The target is an acyl-CoA thioesterase from Rhodocyclales.

Target sequence: MTLLPAVPVEIRELVLPMLANHHGTLFAGQGLQLMAKVAFMAARSLANCEVVMAGASAIDFLSPIPIGHVLTLRGQVVRVGRSSMTVQVTGLSEKAGSPATEVLGGTFEMVAIDADGRPCPIALP

Starting minibinder sequence: DEDAAELFLEALAKLAEALKDDALFSGASNLSLDIHITYTPDDYIIVKIFLYDDDDDDDDDDDADHTIMFIFNPDTGKFILVFENR

Predicted complex (target, then binder):
Amino acid sequence: MTLLPAVPVEIRELVLPMLANHHGTLFAGQGLQLMAKVAFMAARSLANCEVVMAGASAIDFLSPIPIGHVLTLRGQVVRVGRSSMTVQVTGLSEKAGSPATEVLGGTFEMVAIDADGRPCPIALP
Amino acid sequence: DEDAAELFLEALAKLAEALKDDALFSGASNLSLDIHITYTPDDYIIVKIFLYDDDDDDDDDDDADHTIMFIFNPDTGKFILVFENR
């Protein structure tokens, strides 16, 4: 069923010391990696083929993410071109008993590719 | 046999670790990034990162406060940092 713009992909990550710097907050690179991972998963799920990242924009690190927080990342395909997809990713950080707060965001351009690495059409019903 | 996406994601994590944490964790303002990726015919990956911090002048229309460039060699799995600043 492909009438939908695609169901959002969600990952939840507990910030553990192995993922954090000496200041007790998530390494920025880990945050970026998780956002990109969600973008890949969302794009693959829609395109049902291999994808590559063509770029990213407005990647925002809004505040540090402490150890013990749960980071929830959600990726939503918001545009589908012939071979391309735009995935919006948001990241929310929360600790028990407190409202979730937006701490990460970004827009990722993804391209479906064939076995030769060439853009291939995304089949929608 | 490992997905290209997983290799690229691992490369991104290592690239971000090479970035100075103080630029990403300044805490004084929002930090924003744009990433432009070029795939060459020789299978190198050129990653340009444009950083926008809170030093945006209202009259100044600079596209980026800082630009960092990395070249990834997929055969060796290594980045070559080419630092470039405007």

All structures here are models, and every gain, loss or tie in binding is computed rather than measured.

## Design 1

L24N+L33I scores level with the starting design, which remains the current lead. Binder position 24 is in a loop and has no steady target contact as Leu or Asn. In the binder's first strand, Ile33 does what Leu33 does, pairing its backbone with target Ile59 and resting against target Ile59 and Phe61. This greasy patch seems to accept either isomer. Binder Phe25 loses contact with target Ala28 at no evident cost.

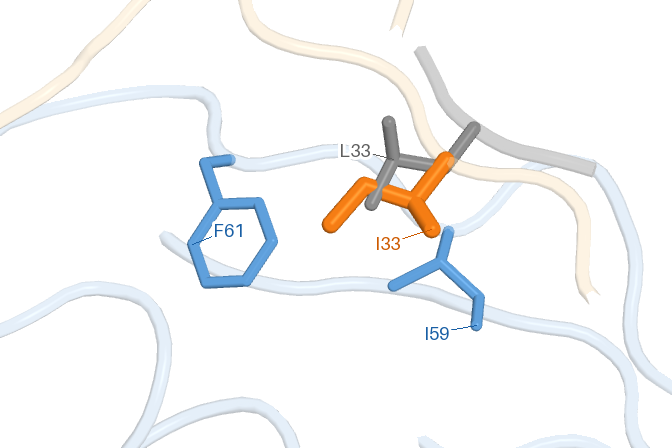
L33I, with the old side chain in gray, the new one in orange and target Ile59 and Phe61 in blue. Here and below, any dashes link polar atoms that lie close in one sampled model; the discussion ignores those that don't recur across predictions.

## Design 2

With D3L+L33E, predicted affinity falls sharply. The model cannot place this variant reliably, so we have only the old contacts to reason from. Replacing Asp3 in the binder's first helix removes a like charge near target Glu50, which ought to be harmless. The likelier problem is Glu33, which would press a carboxylate against the nonpolar side chains of target Ile59 and Phe61.

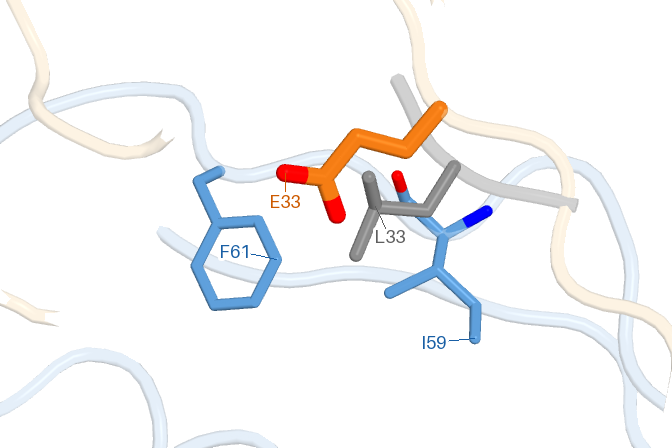
L33E overlaid on the current lead's pose, beside target Ile59 and Phe61.

## Design 3

D3S+E17Q leaves predicted affinity essentially unchanged and is not kept. Binder Ser3 removes the like-charge pairing with target Glu50 but forms no lasting contact, and helix position 17 has none before or after. The apparent repulsion probably costs little.

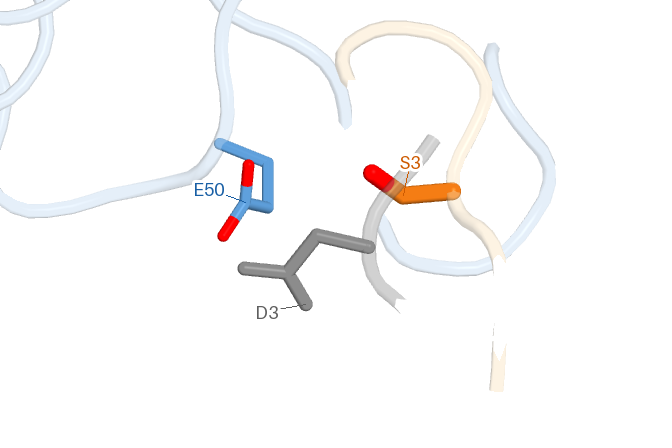
D3S near target Glu50, with the old binder overlaid on the new pose.

## Design 4

L9I+I37H is predicted to bind far more weakly. In the current lead, Leu9 on the helix touches target Phe40, while Ile37 on the strand lies against target Met53 and Ala54. The variant has no dependable pose. Histidine may be too polar for that spot, and beta-branched isoleucine is less comfortable in a helix than leucine, so either could contribute.

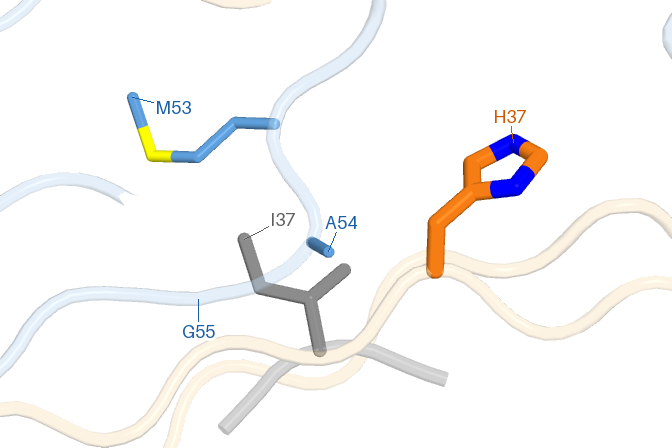
I37H overlaid on the current lead's pose, with target Met53, Ala54 and Gly55.

## Design 5

L9R+Y39R scores below the current lead. Besides Leu9's contact with target Phe40, this disturbs binder Tyr39, which covers target Val52 and Met53 and hydrogen-bonds to the Met53 backbone. The new placement is uncertain, but bringing charges to these largely nonpolar surfaces is a plausible cause.

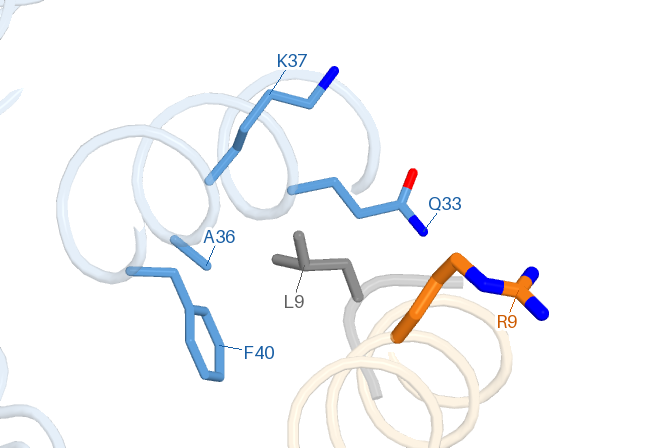
L9R near target Gln33, Ala36, Lys37 and Phe40.

## Design 6

Predicted affinity drops steeply with A5I+I35T. Ala5 on the binder helix only grazes target Phe40, whereas Ile35 on the strand nestles against target Leu32 and Ile59 and pairs its backbone with Ala56. No reliable pose emerges. Threonine keeps the branching but brings a hydroxyl into a hydrophobic site, my main suspect, although crowding by Ile5 is also possible.

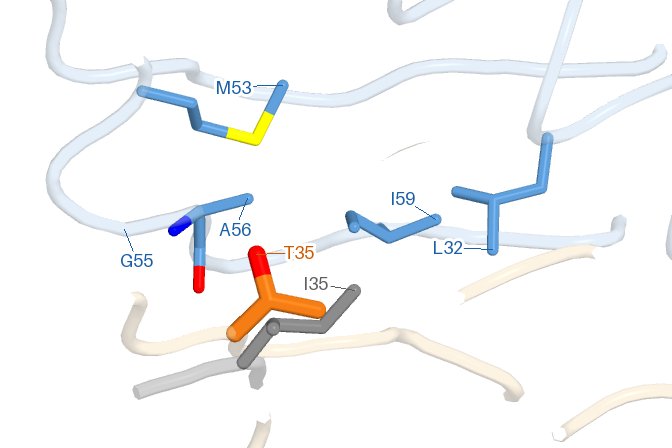
I35T overlaid on the current lead's pose, among target Leu32, Met53, Ala56 and Ile59.

## Design 7

L33K+D34E scores far below the current lead, and the model finds no convincing placement. Binder Asp34 normally touches target Ser57 and hydrogen-bonds to the backbone of Ala58, an arrangement the longer glutamate might upset. More telling, position 33 has now fared badly with either charge, which suggests that target Ile59 and Phe61 need a nonpolar partner.

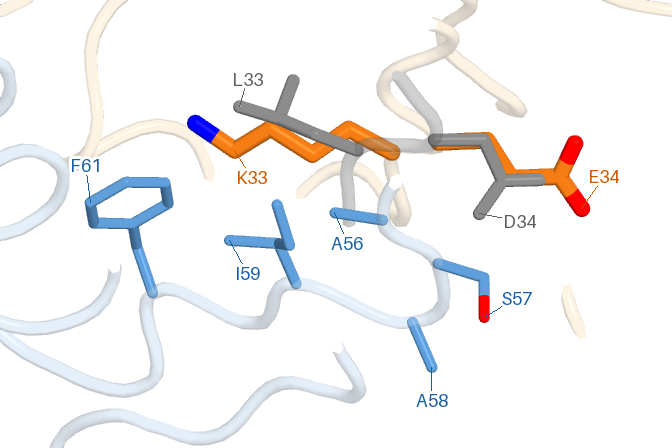
L33K+D34E overlaid on the current lead's pose, along target Ala56 to Ile59 and Phe61.

## Design 8

A16I+F25Y makes no real difference to predicted affinity, so the current lead stands. Ala16 on the binder helix just brushes target Gly29, while Ile16 reaches target Leu32 and Phe61. In the loop, Tyr25 gives up Phe25's contact with target Ala28.

The pose also shifts. Binder Leu12, Ala13 and Glu17 pick up target Leu32, Gly29 and Phe27 respectively, while binder Phe8 leaves target Phe40 and Met53, and binder Ile35 leaves target Leu32. The gains and losses seem to cancel.

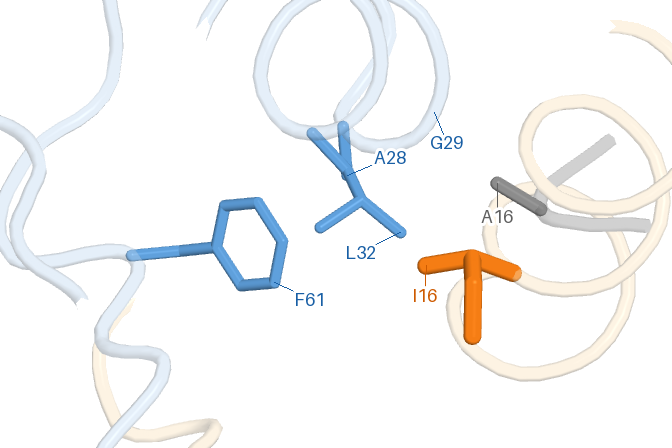
A16I with target Ala28, Gly29, Leu32 and Phe61.

## Design 9

F8L+Y39W is predicted to bind more weakly. Phe8 on the binder helix spans target Phe40 and Met53, but the smaller Leu8 reaches only Met53. Binder Trp39 retains the contact with target Val52 and the hydrogen bond to the Met53 backbone, yet no longer packs against Met53. Both substitutions thin out the same hydrophobic cluster, and either may account for the loss.

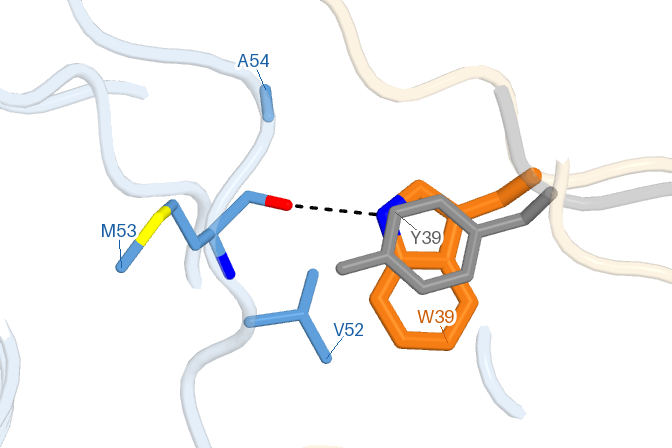
Y39W beside target Val52, Met53 and Ala54.

## Design 10

Predicted affinity falls with L33M+I37S. The pose is too uncertain to read new contacts from. Binder Met33 is flexible but still hydrophobic, so it could plausibly cover target Ile59 and Phe61. Ser37 is the stronger suspect, being small and polar where Ile37 covers target Met53 and Ala54, which echoes the histidine result.

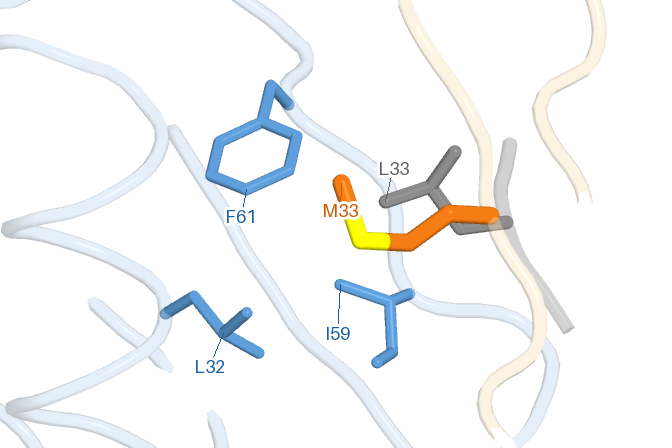
L33M near target Leu32, Ile59 and Phe61.

## Design 11

L9E+D34W lowers predicted affinity. Binder Glu9 loses the contact Leu9 makes with target Phe40. Binder Trp34 lies over target Ser57 and Ala58 but lacks aspartate's hydrogen bond to the Ala58 backbone. A new hydrogen bond from binder Ser26 to target Asn21 apparently does not make up for these losses.

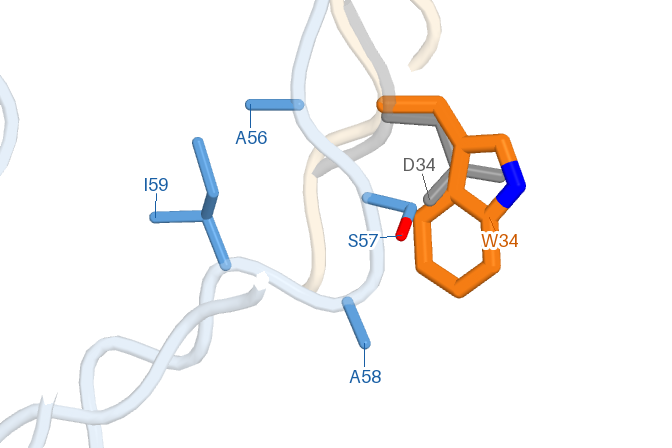
D34W alongside target Ala56, Ser57, Ala58 and Ile59.

## Design 12

L9Y+L33F ties with the current lead and is not carried forward. Binder Tyr9 still meets target Phe40. Phe33 preserves leucine's backbone pairing and packing, and extends to target Leu32. Elsewhere, binder Ala28 gains contact with target Ala28 and Phe61, while binder Phe8 slips off target Phe40. Both positions seem to have room for a ring, without a net benefit here.

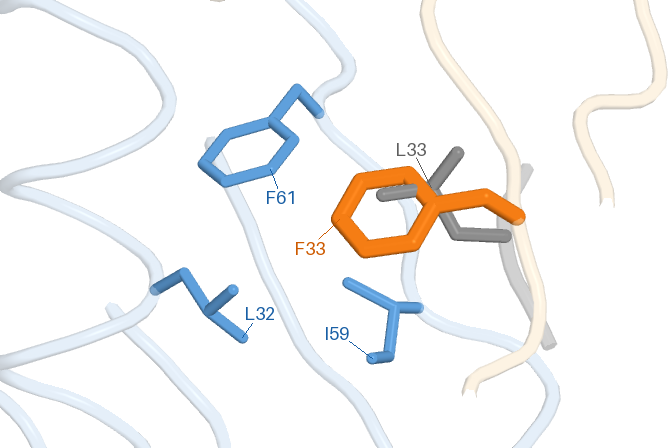
L33F against target Leu32, Ile59 and Phe61.

## Design 13

D34Y+Y39K brings a large fall in predicted affinity, with no trustworthy pose. Binder Asp34 and Tyr39 each hydrogen-bond to the target backbone, at Ala58 and Met53 respectively, and both bonds are put at risk. Lysine, like arginine earlier, is also probably a poor replacement for a ring lying on target Val52 and Met53.

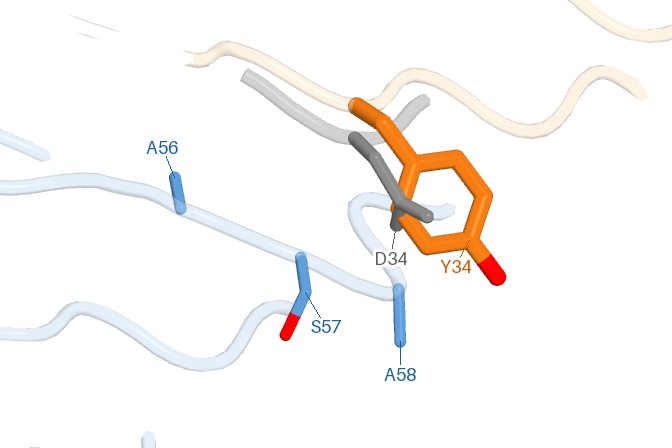
D34Y near target Ala56, Ser57 and Ala58.

## Design 14

With E10D+I35L, predicted affinity rises, and this becomes the current lead. Binder helix position 10 has no steady target contact as Glu or Asp. Leu35 keeps the backbone pairing with target Ala56 and the packing against Leu32 and Ile59, and now packs against Ala56 too. Branching one carbon farther from the backbone may fill this site better, though the substitution is not tested alone.

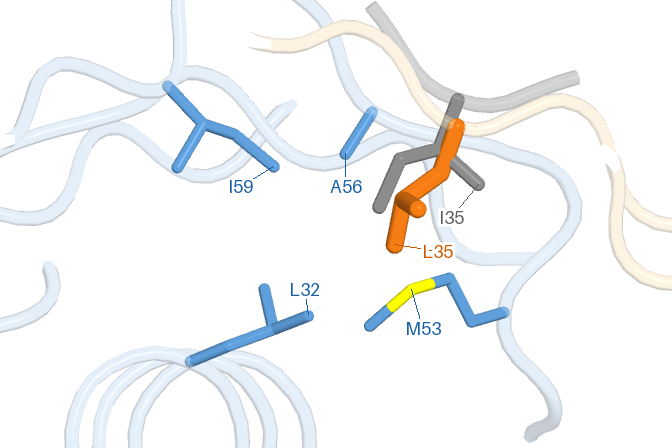
I35L among target Leu32, Met53, Ala56 and Ile59.

## Design 15

K20H+L35A scores below the new lead. Binder helix position 20 touches target Phe27 as either Lys or His. Ala35 keeps its backbone pairing but loses all of leucine's packing against target Leu32, Ala56 and Ile59, probably leaving a cavity.

Binder loop residues Phe25, Ser26 and Ser29 also lose interactions with target Ala28, Asn21 and Ser63 respectively. Binder Leu12 gains packing on target Leu32 and binder Ile37 gains a backbone bond with target Ala54, evidently without compensating.

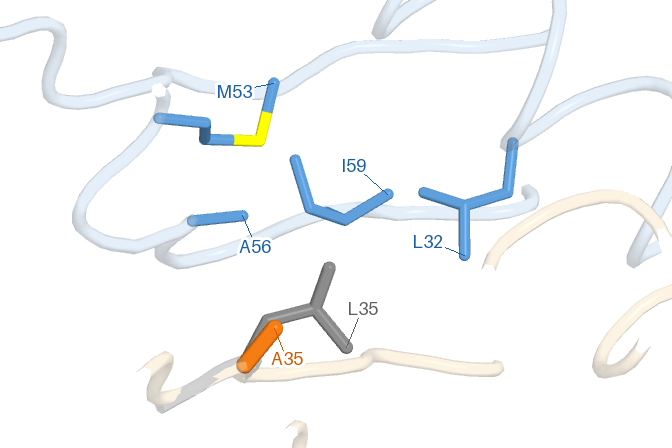
L35A with target Leu32, Met53, Ala56 and Ile59.

## Design 16

A16S+D54L is predicted to bind more tightly and takes over as the current lead. In the previous lead, binder Ala16 sits against target Gly29 and Gln30. Ser16 stays on Gly29 and adds a hydrogen bond to the Gln30 backbone, a sensible use of a small polar side chain so close to the target's main chain.

Binder loop position 54 goes from no steady contact to skimming target Phe61, so it may contribute too. Binder Leu33 gains a backbone bond with target Ala58, while binder Phe25 loses one with target Ala28.

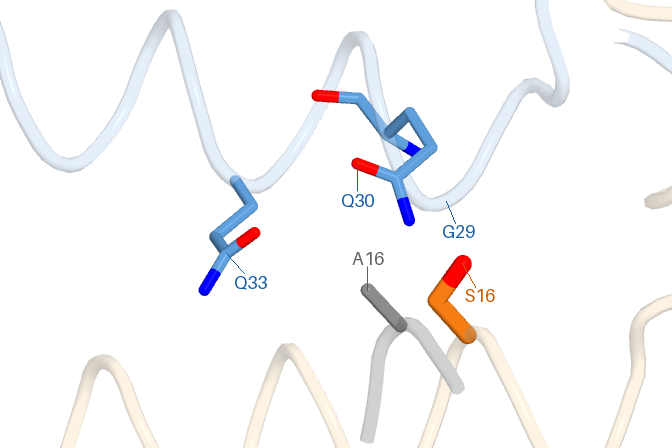
A16S beside target Gly29, Gln30 and Gln33.

## Design 17

Predicted affinity holds steady with A4I+D34A, which is not adopted. Ala4 on the binder helix lightly touches target Glu50, Val51, Val52 and Ile113, while Ile4 makes no lasting contact. Binder Ala34 loses the hydrogen bond to target Ala58 and only brushes Ala56 and Ser57.

That bond thus looks dispensable, so the earlier losses involving position 34 may reflect added bulk or the accompanying substitutions. Other changes could mask a cost, though, as binder Ala13 gains contact with target Gln33 and binder Ser16 rearranges around target Phe27 and Gly29.

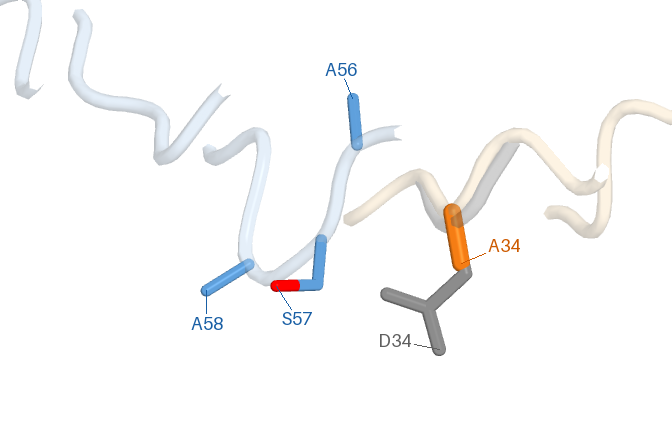
D34A next to target Ala56, Ser57 and Ala58.

## Design 18

S16E+S26G is predicted to bind much more weakly than the current lead. Binder Glu16 still touches target Gly29 but loses serine's hydrogen bond to the Gln30 backbone. Since Ala and Ile are tolerated here, an ill-placed charge seems a better explanation than size or the missing bond alone.

In the binder loop, Gly26 loses serine's contact with target Phe27, and Phe25 comes away from target Gly29. A floppier loop could share the blame.

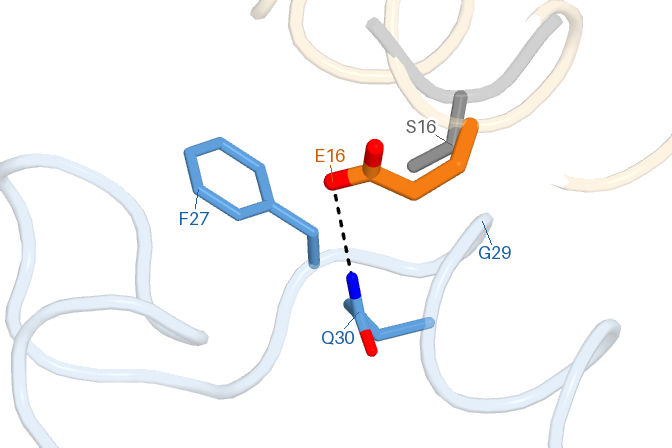
S16E near target Phe27, Gly29 and Gln30.

## Design 19

A4R+G77K scores above the current lead and is kept. Where binder Ala4 makes only glancing contacts, Arg4 reaches target Ile113 and Gly117 and hydrogen-bonds to the Gly117 backbone. A long side chain with a polar tip can do this, whereas Ile4 found no partner.

Along the helix, binder Ala5, Phe8 and Leu12 gain contacts with target Glu50, Val52 and Ala36 respectively. Ala5 leaves target Phe40, and Leu9 leaves target Ala36 and Lys37. Position 77, in the binder's fourth strand, has no steady target contact before or after, though an indirect effect is possible.

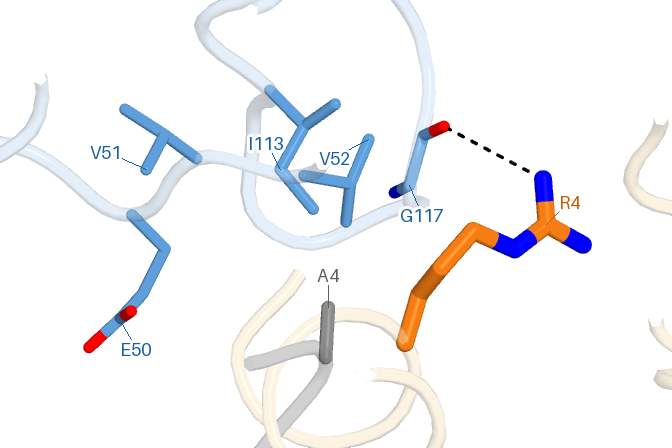
A4R with target Glu50, Val51, Val52, Ile113 and Gly117.

## What the predictions favor

Design 19 is the best overall. It carries A4R+E10D+A16S+I35L+D54L+G77K, scores far above the starting design and has a confidently modelled interface.

Final sequence: DEDRAELFLDALAKLSEALKDDALFSGASNLSLDLHITYTPDDYIIVKIFLYDLDDDDDDDDDADHTIMFIFNPDTKKFILVFENR

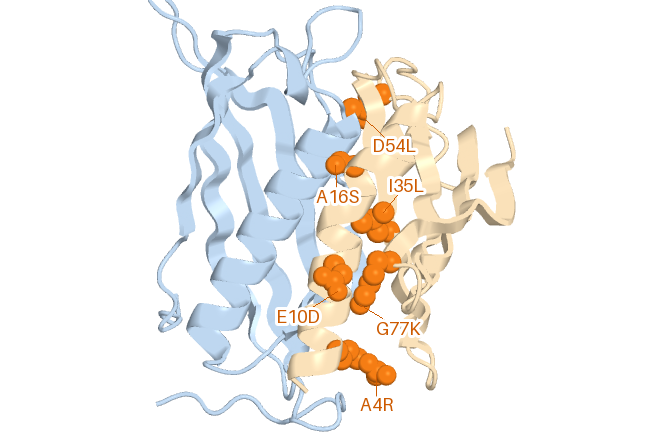
The final complex, with the target in pale blue, the binder in pale orange and side chains that differ from the start as orange spheres.

The predictions favor a binder strand that pairs its backbone with the target from Ala54 to Phe61 and presents hydrophobic side chains alongside. Binder position 33 suits Leu, Ile or Phe against target Ile59 and Phe61. Position 35 does best with Leu among target Leu32, Ala56 and Ile59. Keep Ile37 and Tyr39 over target Val52 to Ala54, and keep position 34 small, as Asp or Ala.

On the binder helix, the models favor Phe8 and a Leu or Tyr at position 9 against target Phe40. Polar groups appear useful where they find partners, as Ser16 does with target Gln30 and Gln33 in the final model, and Arg4 with the backbone of target Gly117.

Avoid charges at binder positions 9, 16, 33 and 39, and small or polar residues at 35 and 37. Every design tried with one of these is predicted to bind more weakly, although the substitutions always came in pairs, so individual blame remains an inference.